A helical protein surface that mixes greasy side chains with charged ones poses a problem of fit: a binder must cover the nonpolar groups without stranding the polar groups beside them. Here that surface belonged to a bacterial anti-sigma factor antagonist, and the binder was a nanobody.

Target sequence: MTISTKISNDGKELTIKVEGRFDFNAHREFRAAYEQAKSNSTKFVVDMAETDYMDSSALGMLLLLREKVGGDNANISIVKCKPEIRQIFDISNFKHMFHIE

Starting nanobody: DVQLVESGGGLVQPGGSLRLSCAASGDISSALWMGWYRQAPGKQRELVATILSSGTTYYADSVKGRFTISRDNAKNTVYLQMNSLRPEDTAVYYCNALYEDDDGDAAEYWGQGTLVTVSS

A model of the two together, with the target as the first chain:
């Protein structure tokens, strides 16, 4: 599992890329990625192009991200999901809380 | 180690109600989240409802408006109130909790499951 981040030139968009397994072992690094100090980001992108596995704990980690960055006002996109992973989001009501692309 | 013990499952007619309980040996107020998953025969385990440490709740589309997750910190118990039950709600229901240790690493716990059967 590898987590990397990129902040846009204007500082408004944070991209978190998750490679490999997105499970409870990723919690510490995923939290660190969105808790970067003094960020003024208003848009968050979770890039799952290289995510090969996701389980129930990953859903909880995404919910914690949402709560931290704005709750009902959060602007979070989850992008490039493989089909099996997209199906998990469809059954978990995530399309109402996240932009699934 | 935290132990989670589910109870409250059983046989119920369509349109009926059940309340599931998940008793925890650890302090549930310190969990990052607790939740309920279910697995029907031949299907993947799916998230039903989650309650975060803040009290914020989330529900799957298939159960929203019919199921309510809640917790009682004094009893160290999380509940799932299931109303307007349908045959498609038939599954083994599992309690789940995620705790954070002092190093910031996660520890995930699961109960053994309680069977809910909705049939006339």
């Amino acid at each position: 599992m590898t987590i990397s981040t990129k902040i846009s030139n204007d500082g408004k968009e944070l991209t978190i890329k998750v490679e490999g397994r997105f499970d409870f072992n990723a919690h510490r690094e995923f939290r660190a990625a969105y808790e970067q100090a003094k960020s003024n980001s208003t848009k968050f992108v979770v890039d799952m192009a290289e995510t090969d596995y996701m389980d129930s704990s990953a859903l909880g980690m995404l919910l914690l991200l949402r709560e931290k960055v704005g709750g009902d006002n959060a602007n979070i996109s989850i992008v490039k999901c493989k089909p099996e992973i997209r199906q998990i989001f469809d059954i978990s009501n995530f399309k109402h809380m996240f932009h699934i692309e | 180690d935290v132990q989670l013990v589910e109870s409250g499952g059983g046989l119920v007619q369509p349109g009926g109600s059940l309340r599931l309980s998940c008793a925890a040996s650890g302090d549930i107020s310190s969990a990052l989240w607790m939740g309920w998953y279910r697995q029907a025969p031949g299907k993947q385990r799916e998230l039903v409802a989650t309650i975060l440490s803040s009290g914020t709740t989330y529900y799957a589309d298939s159960v929203k408006g019919r199921f309510t997750i809640s917790r009682d910190n004094a009893k160290n118990t999380v509940y799932l109130q299931m109303n307007s039950l349908r045959p498609e709600d038939t599954a083994v229901y599992y309690c789940n909790a995620l705790y954070e240790d002092d190093d910031g690493d996660a520890a995930e716990y699961w109960g053994q499951g309680t069977l809910v059967t909705v049939s006339s």

Residues are numbered sequentially along each chain, not by an antibody convention. All structures and outcomes were computed rather than measured. Each design was built on, and compared with, the best sequence so far, called the template.

## Design 1: Y59T

The binder's Tyr59, in CDR2, hydrogen-bonded through its backbone to the target's Asn93. When Y59T was introduced, the complex was predicted to be about as tight as before. Thr59 kept no steady contact, suggesting that this bond contributed little. The template was unchanged.

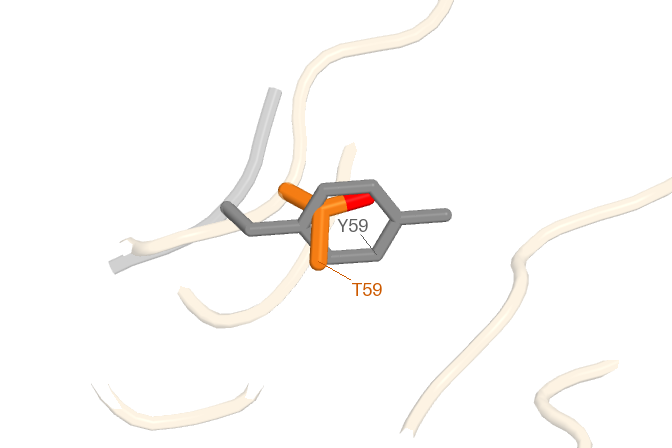
Y59T, with no target residue near enough to draw; close-ups show old side chains in gray, new ones in orange and target residues in blue. Dashes in these pictures mark polar contacts in a single prediction; the text follows the consensus of the predictions, so the two can differ.

## Design 2: L98F

Leu98, in CDR3, only grazed the target's Phe24. The change to phenylalanine tightened the binder's predicted hold. Phe98 lay against the target's Phe24, His27 and Met61, while the binder's Leu32 lost contact with His27. The larger, flat ring probably filled space that leucine had left open. This design became the template.

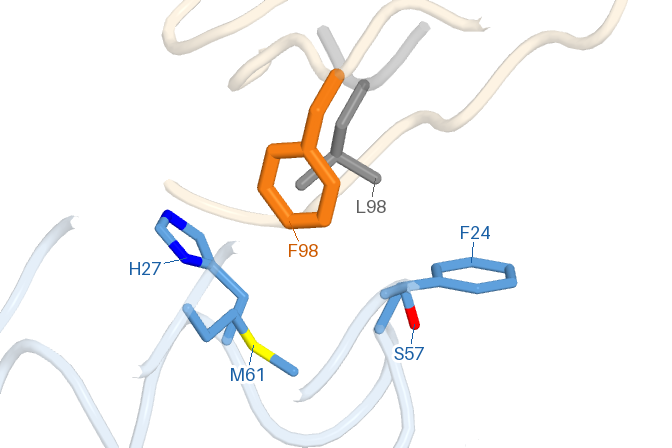
L98F with the target's Phe24, His27, Ser57 and Met61.

## Design 3: T56S and Y58F

In CDR2, Thr56 touched and hydrogen-bonded to the target's Glu67, and Tyr58 rested on its Leu63 and Met97. The computed effect of T56S with Y58F was an improvement in binding. Ser56 kept the hydrogen bond, and Phe58 added the target's Phe94 to its neighbors. Shedding a hydroxyl may have suited this nonpolar patch, but neither mutation was tested alone. Both entered the template.

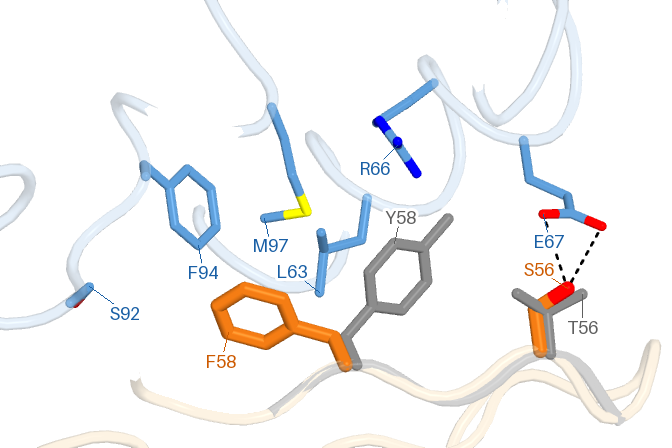
T56S and Y58F with the target's Leu63, Glu67, Phe94 and Met97.

## Design 4: F98W and D103L

Phe98 contacted the target's Phe24, His27, Ser57 and Met61, while Asp103 in CDR3 brushed its Arg28. The F98W/D103L variant's affinity was estimated to be far below the template's. Leu103 made a backbone hydrogen bond to Arg28, but Trp98 lost His27, and the binder's Trp33 and Tyr37 also lost contacts. The bulky indole may have displaced its neighbors, although removing an acid near arginine could also have mattered.

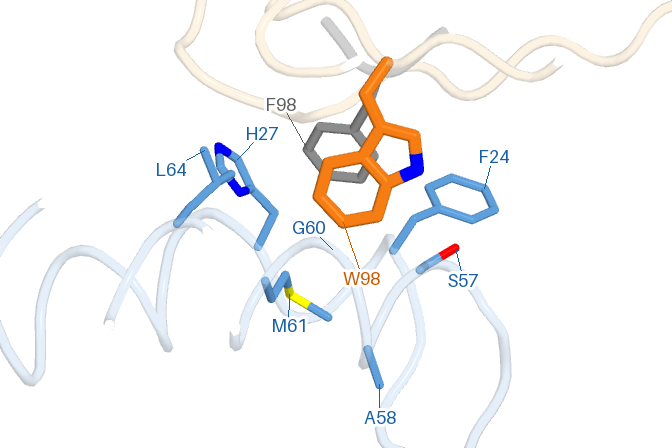
F98W among target residues including Phe24, His27, Ser57 and Met61.

## Design 5: F58V and D105N

Phe58 covered the target's Leu63, Phe94 and Met97, and Asp105 in CDR3 formed a salt bridge with its Arg28. In the F58V/D105N variant, predicted recognition was poorer than in the template. Val58 reached the same residues, but neutral Asn105 scarcely met Arg28. The lost charge pair or the smaller side chain at 58 could have been responsible; a new salt bridge from the binder's Asp61 to the target's Lys95 evidently did not compensate.

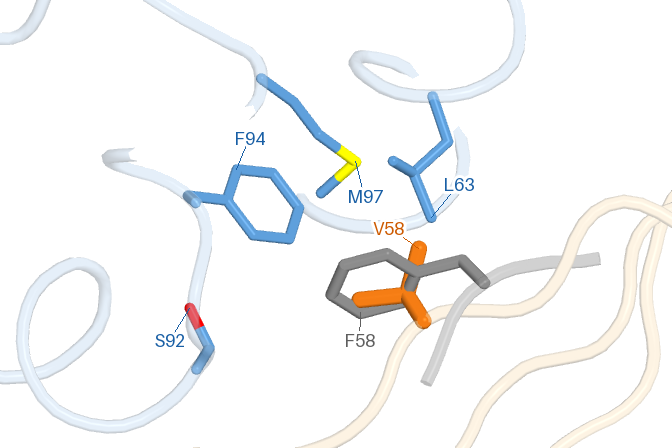
F58V with the target's Leu63, Ser92, Phe94 and Met97.

## Design 6: E100W

Glu100, in CDR3, lay against and hydrogen-bonded to the target's His27 and made a salt bridge with its Arg31. E100W was a large loss for predicted binding. The variant could not be placed reliably, so its contacts were unknown. Tryptophan presumably added bulk while removing the charge that complemented this basic patch.

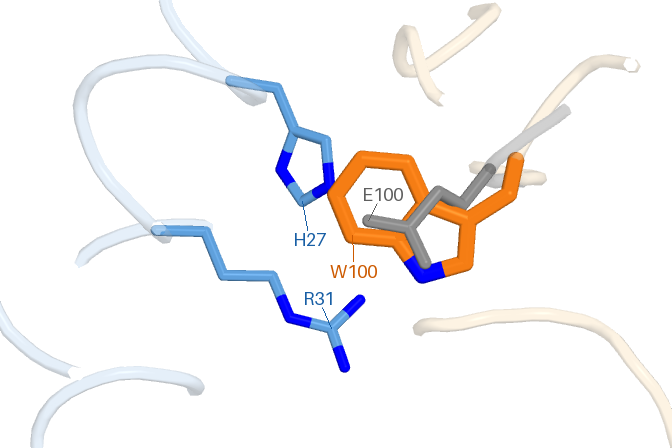
E100W laid onto the earlier design's pose, beside the target's His27 and Arg31.

## Design 7: S56L

The binder's Ser56 hydrogen-bonded to the target's Glu67. When S56L was introduced, the modelled complex was much weaker. Leu56 only skimmed the target's Arg66 and Glu67, and the binder's Phe98 and Glu108 lost contact with the target's Ser57. Serine and threonine had both offered the carboxylate a hydroxyl, which leucine could not do.

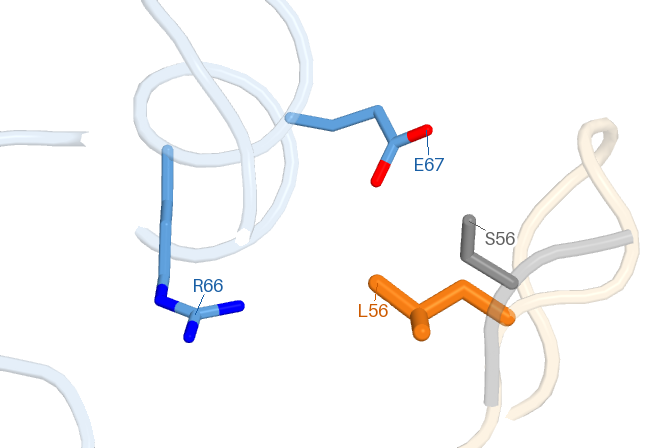
S56L with the target's Arg66 and Glu67.

## Design 8: F98L

Phe98 sat among the target's Phe24, His27, Ser57 and Met61. Changing it back to leucine loosened the predicted hold. Leu98 made only glancing contact with Phe24 and Ser57, and contacts regained by the binder's Leu32, Tyr59 and Glu108 did not make up the difference. This agreed with Design 2: the ring seemed to fill the site better.

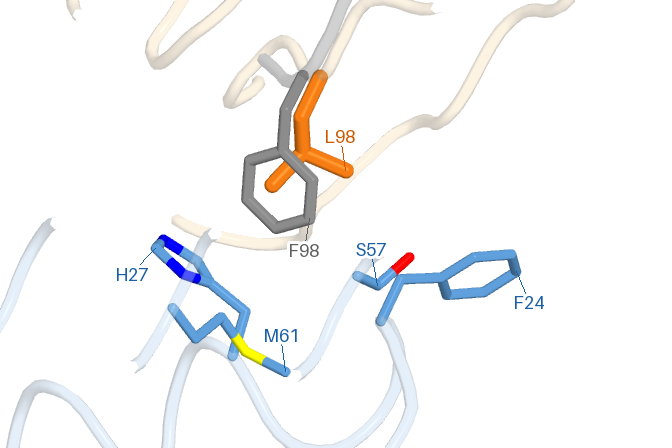
F98L with the target's Phe24, His27, Ser57 and Met61.

## Design 9: T50S and F58L

Thr50 and Phe58 in CDR2 both touched the target's Leu63, with Phe58 extending to Phe94 and Met97. The computed effect of T50S with F58L was a large reduction in binding. No dependable pose emerged. Trimming both side chains may have left Leu63 poorly covered, but their separate effects were unresolved.

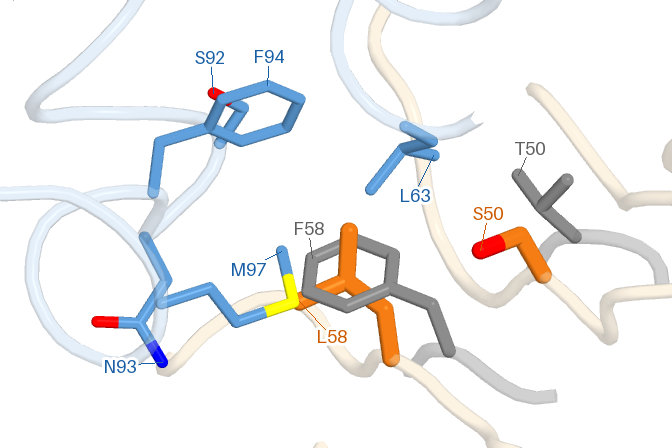
T50S and F58L with the target's Leu63, Phe94 and Met97.

## Design 10: G104N

Gly104, in CDR3, was marginally in contact with the target's His27 and Arg28. The G104N variant's affinity was estimated to be close to the template's. Asn104 grazed those residues and Arg31, apparently too peripheral to gain a useful interaction. Glycine was retained.

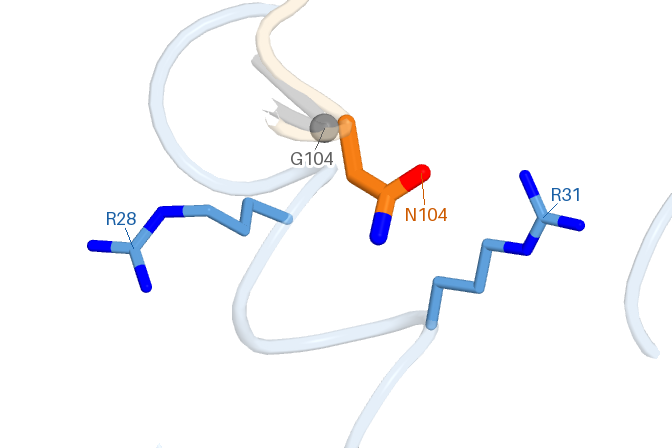
G104N with the target's Arg28 and Arg31.

## Design 11: A106G

Ala106, in CDR3, rested against the target's Phe24 and His27. In the A106G variant, predicted recognition improved over the template. Gly106 touched both only lightly, and the binder's Tyr37 lost its hydrogen bond to the backbone of the target's Ser56. These contacts did not explain the gain, though glycine may have let the loop settle more comfortably. A106G joined the template.

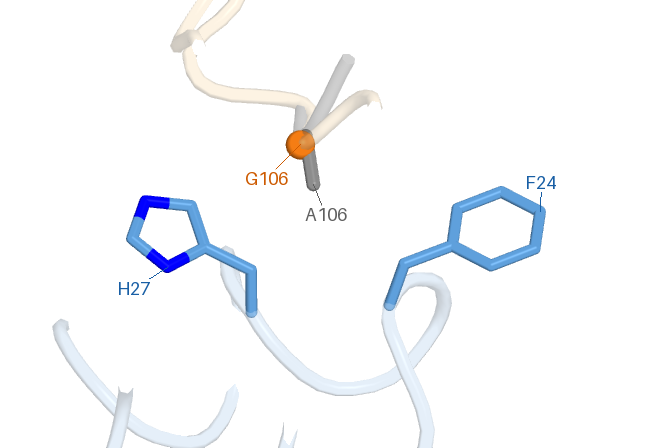
A106G with the target's Phe24 and His27.

## Design 12: W33F and A107S

Trp33, in CDR1, lay across the target's Ser57, Gly60 and Leu64, whereas Ala107 in CDR3 had no lasting contact. W33F with A107S was roughly neutral for predicted binding. Phe33 covered the same residues, and Ser107 remained unengaged. The binder's Tyr37 recovered its hydrogen bond, while its Glu108 slipped off the target's Ser57. Neither mutation was kept.

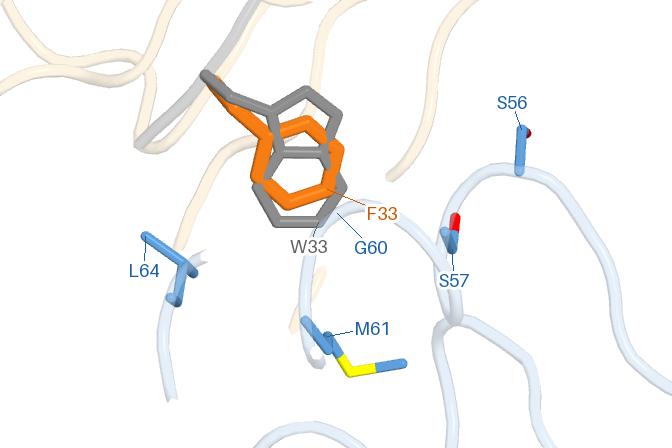
W33F among target residues including Ser57, Gly60 and Leu64.

## Design 13: W33F

The same Trp33, over the target's Ser57, Gly60 and Leu64, was next replaced alone. When W33F was introduced, the predicted complex was essentially no different in strength. Phe33 again preserved those contacts, so a smaller aromatic face appeared sufficient. The template kept tryptophan.

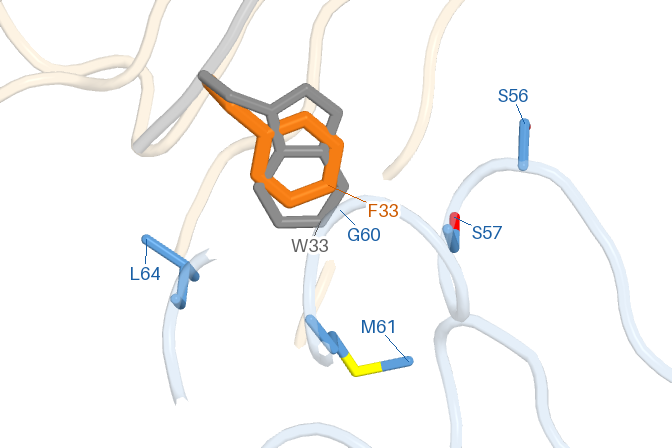
W33F alone, with target residues including Ser57, Gly60, Met61 and Leu64.

## Design 14: N96Q and F98T

Asn96, at the base of CDR3, brushed the target's Ser56, and Phe98 contacted its Phe24, His27 and Ser57. The change to Gln96 and Thr98 greatly loosened the predicted hold. Gln96 found no steady partner, Thr98 retained only Phe24, and contacts shifted across CDR1 and CDR2. Loss of the ring was a plausible cause, given Design 8, but N96Q may have contributed.

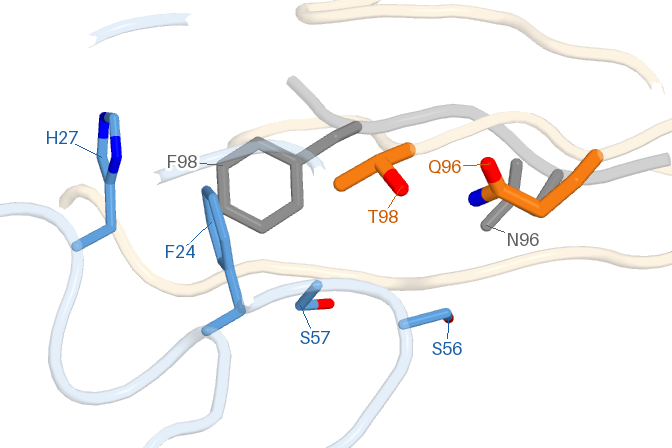
N96Q and F98T with the target's Phe24, His27, Ser56 and Ser57.

## Design 15: L32T and F98Y

Leu32, in CDR1, touched the target's Leu64, and Phe98 met its Phe24, His27 and Ser57. The computed effect of L32T with F98Y was a sharp reduction in binding. The variant's position on the target was uncertain. Each mutation brought a hydroxyl toward largely nonpolar surroundings, and either might have been costly.

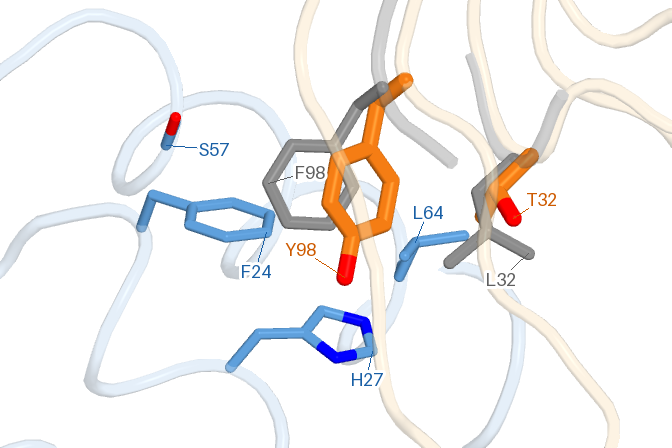
L32T and F98Y with the target's Phe24, His27, Ser57 and Leu64.

## Design 16: L52P

Leu52, in CDR2, leaned on the target's Leu63 and Glu67. The L52P variant's affinity was estimated to be far lower than the template's. No trustworthy arrangement was found. Proline lacks leucine's reach and a backbone NH, and may have distorted the loop that carried the binder's Ser54 and Ser56.

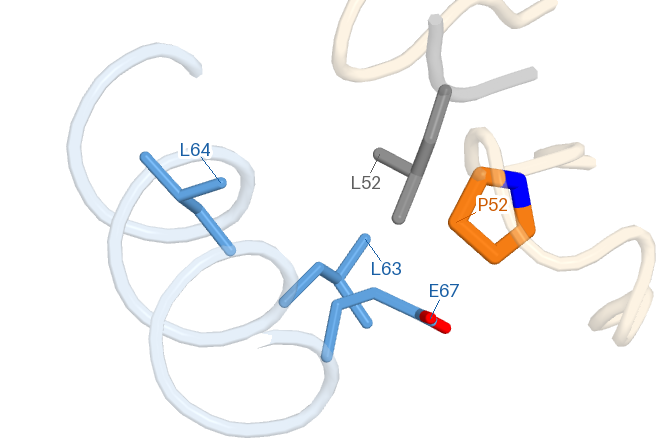
L52P with the target's Leu63, Leu64 and Glu67.

## Design 17: S54N and D105I

Ser54, in CDR2, hydrogen-bonded to the target's Glu67, and Asp105 paired with its Arg28. In the S54N/D105I variant, predicted recognition was poorer than in the template. Asn54 kept the hydrogen bond, but Ile105 hardly reached Arg28. As in Design 5, the decline accompanied loss of this salt bridge, although neither design isolated it.

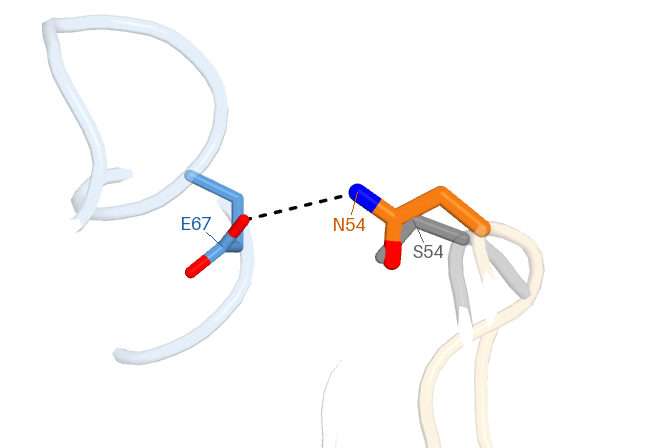
S54N with the target's Glu67.

## The resulting interface

The best sequence was Design 11, carrying T56S, Y58F, L98F and A106G. It was predicted to bind far better than the starting nanobody, with a confidently modelled interface.

Final nanobody: DVQLVESGGGLVQPGGSLRLSCAASGDISSALWMGWYRQAPGKQRELVATILSSGSTFYADSVKGRFTISRDNAKNTVYLQMNSLRPEDTAVYYCNAFYEDDDGDGAEYWGQGTLVTVSS

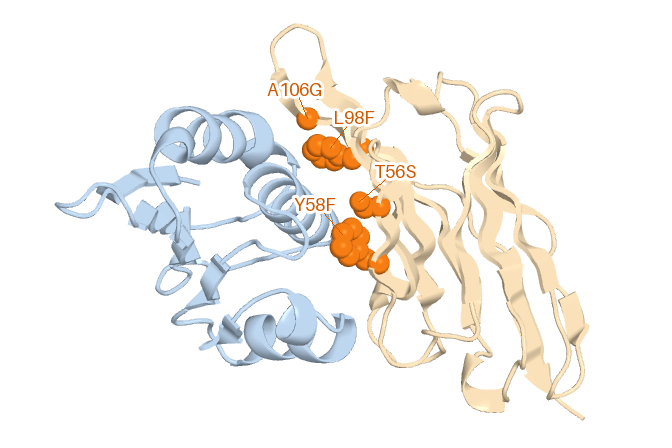
The final complex, with the target in pale blue, the binder in pale orange and side chains that differ from the start as orange spheres.

The predictions favored nonpolar cover for the target's helices, bordered by matching polar groups. The target's Phe24 and His27 were best served by phenylalanine at binder position 98, with glycine nearby at 106. Leucine at 98 did less well, and designs carrying tryptophan, tyrosine or threonine there fared badly, each alongside another mutation. The target's Leu63 and Met97 were covered by the binder's Phe58, with Thr50 and Leu52 also on Leu63. Its Leu64 was met by the binder's Leu32 and either tryptophan or phenylalanine at 33.

At the edges, the predictions favored small hydrogen-bond donors at binder positions 54 and 56 for the target's Glu67, glutamate at 100 for its His27 and Arg31, and, less certainly, aspartate at 105 for its Arg28. Binder positions 59, 104 and 107 tolerated the changes tried. The predictions argued against replacing the polar partners with hydrophobic bulk, shrinking positions 50 and 58 together, or placing proline at 52.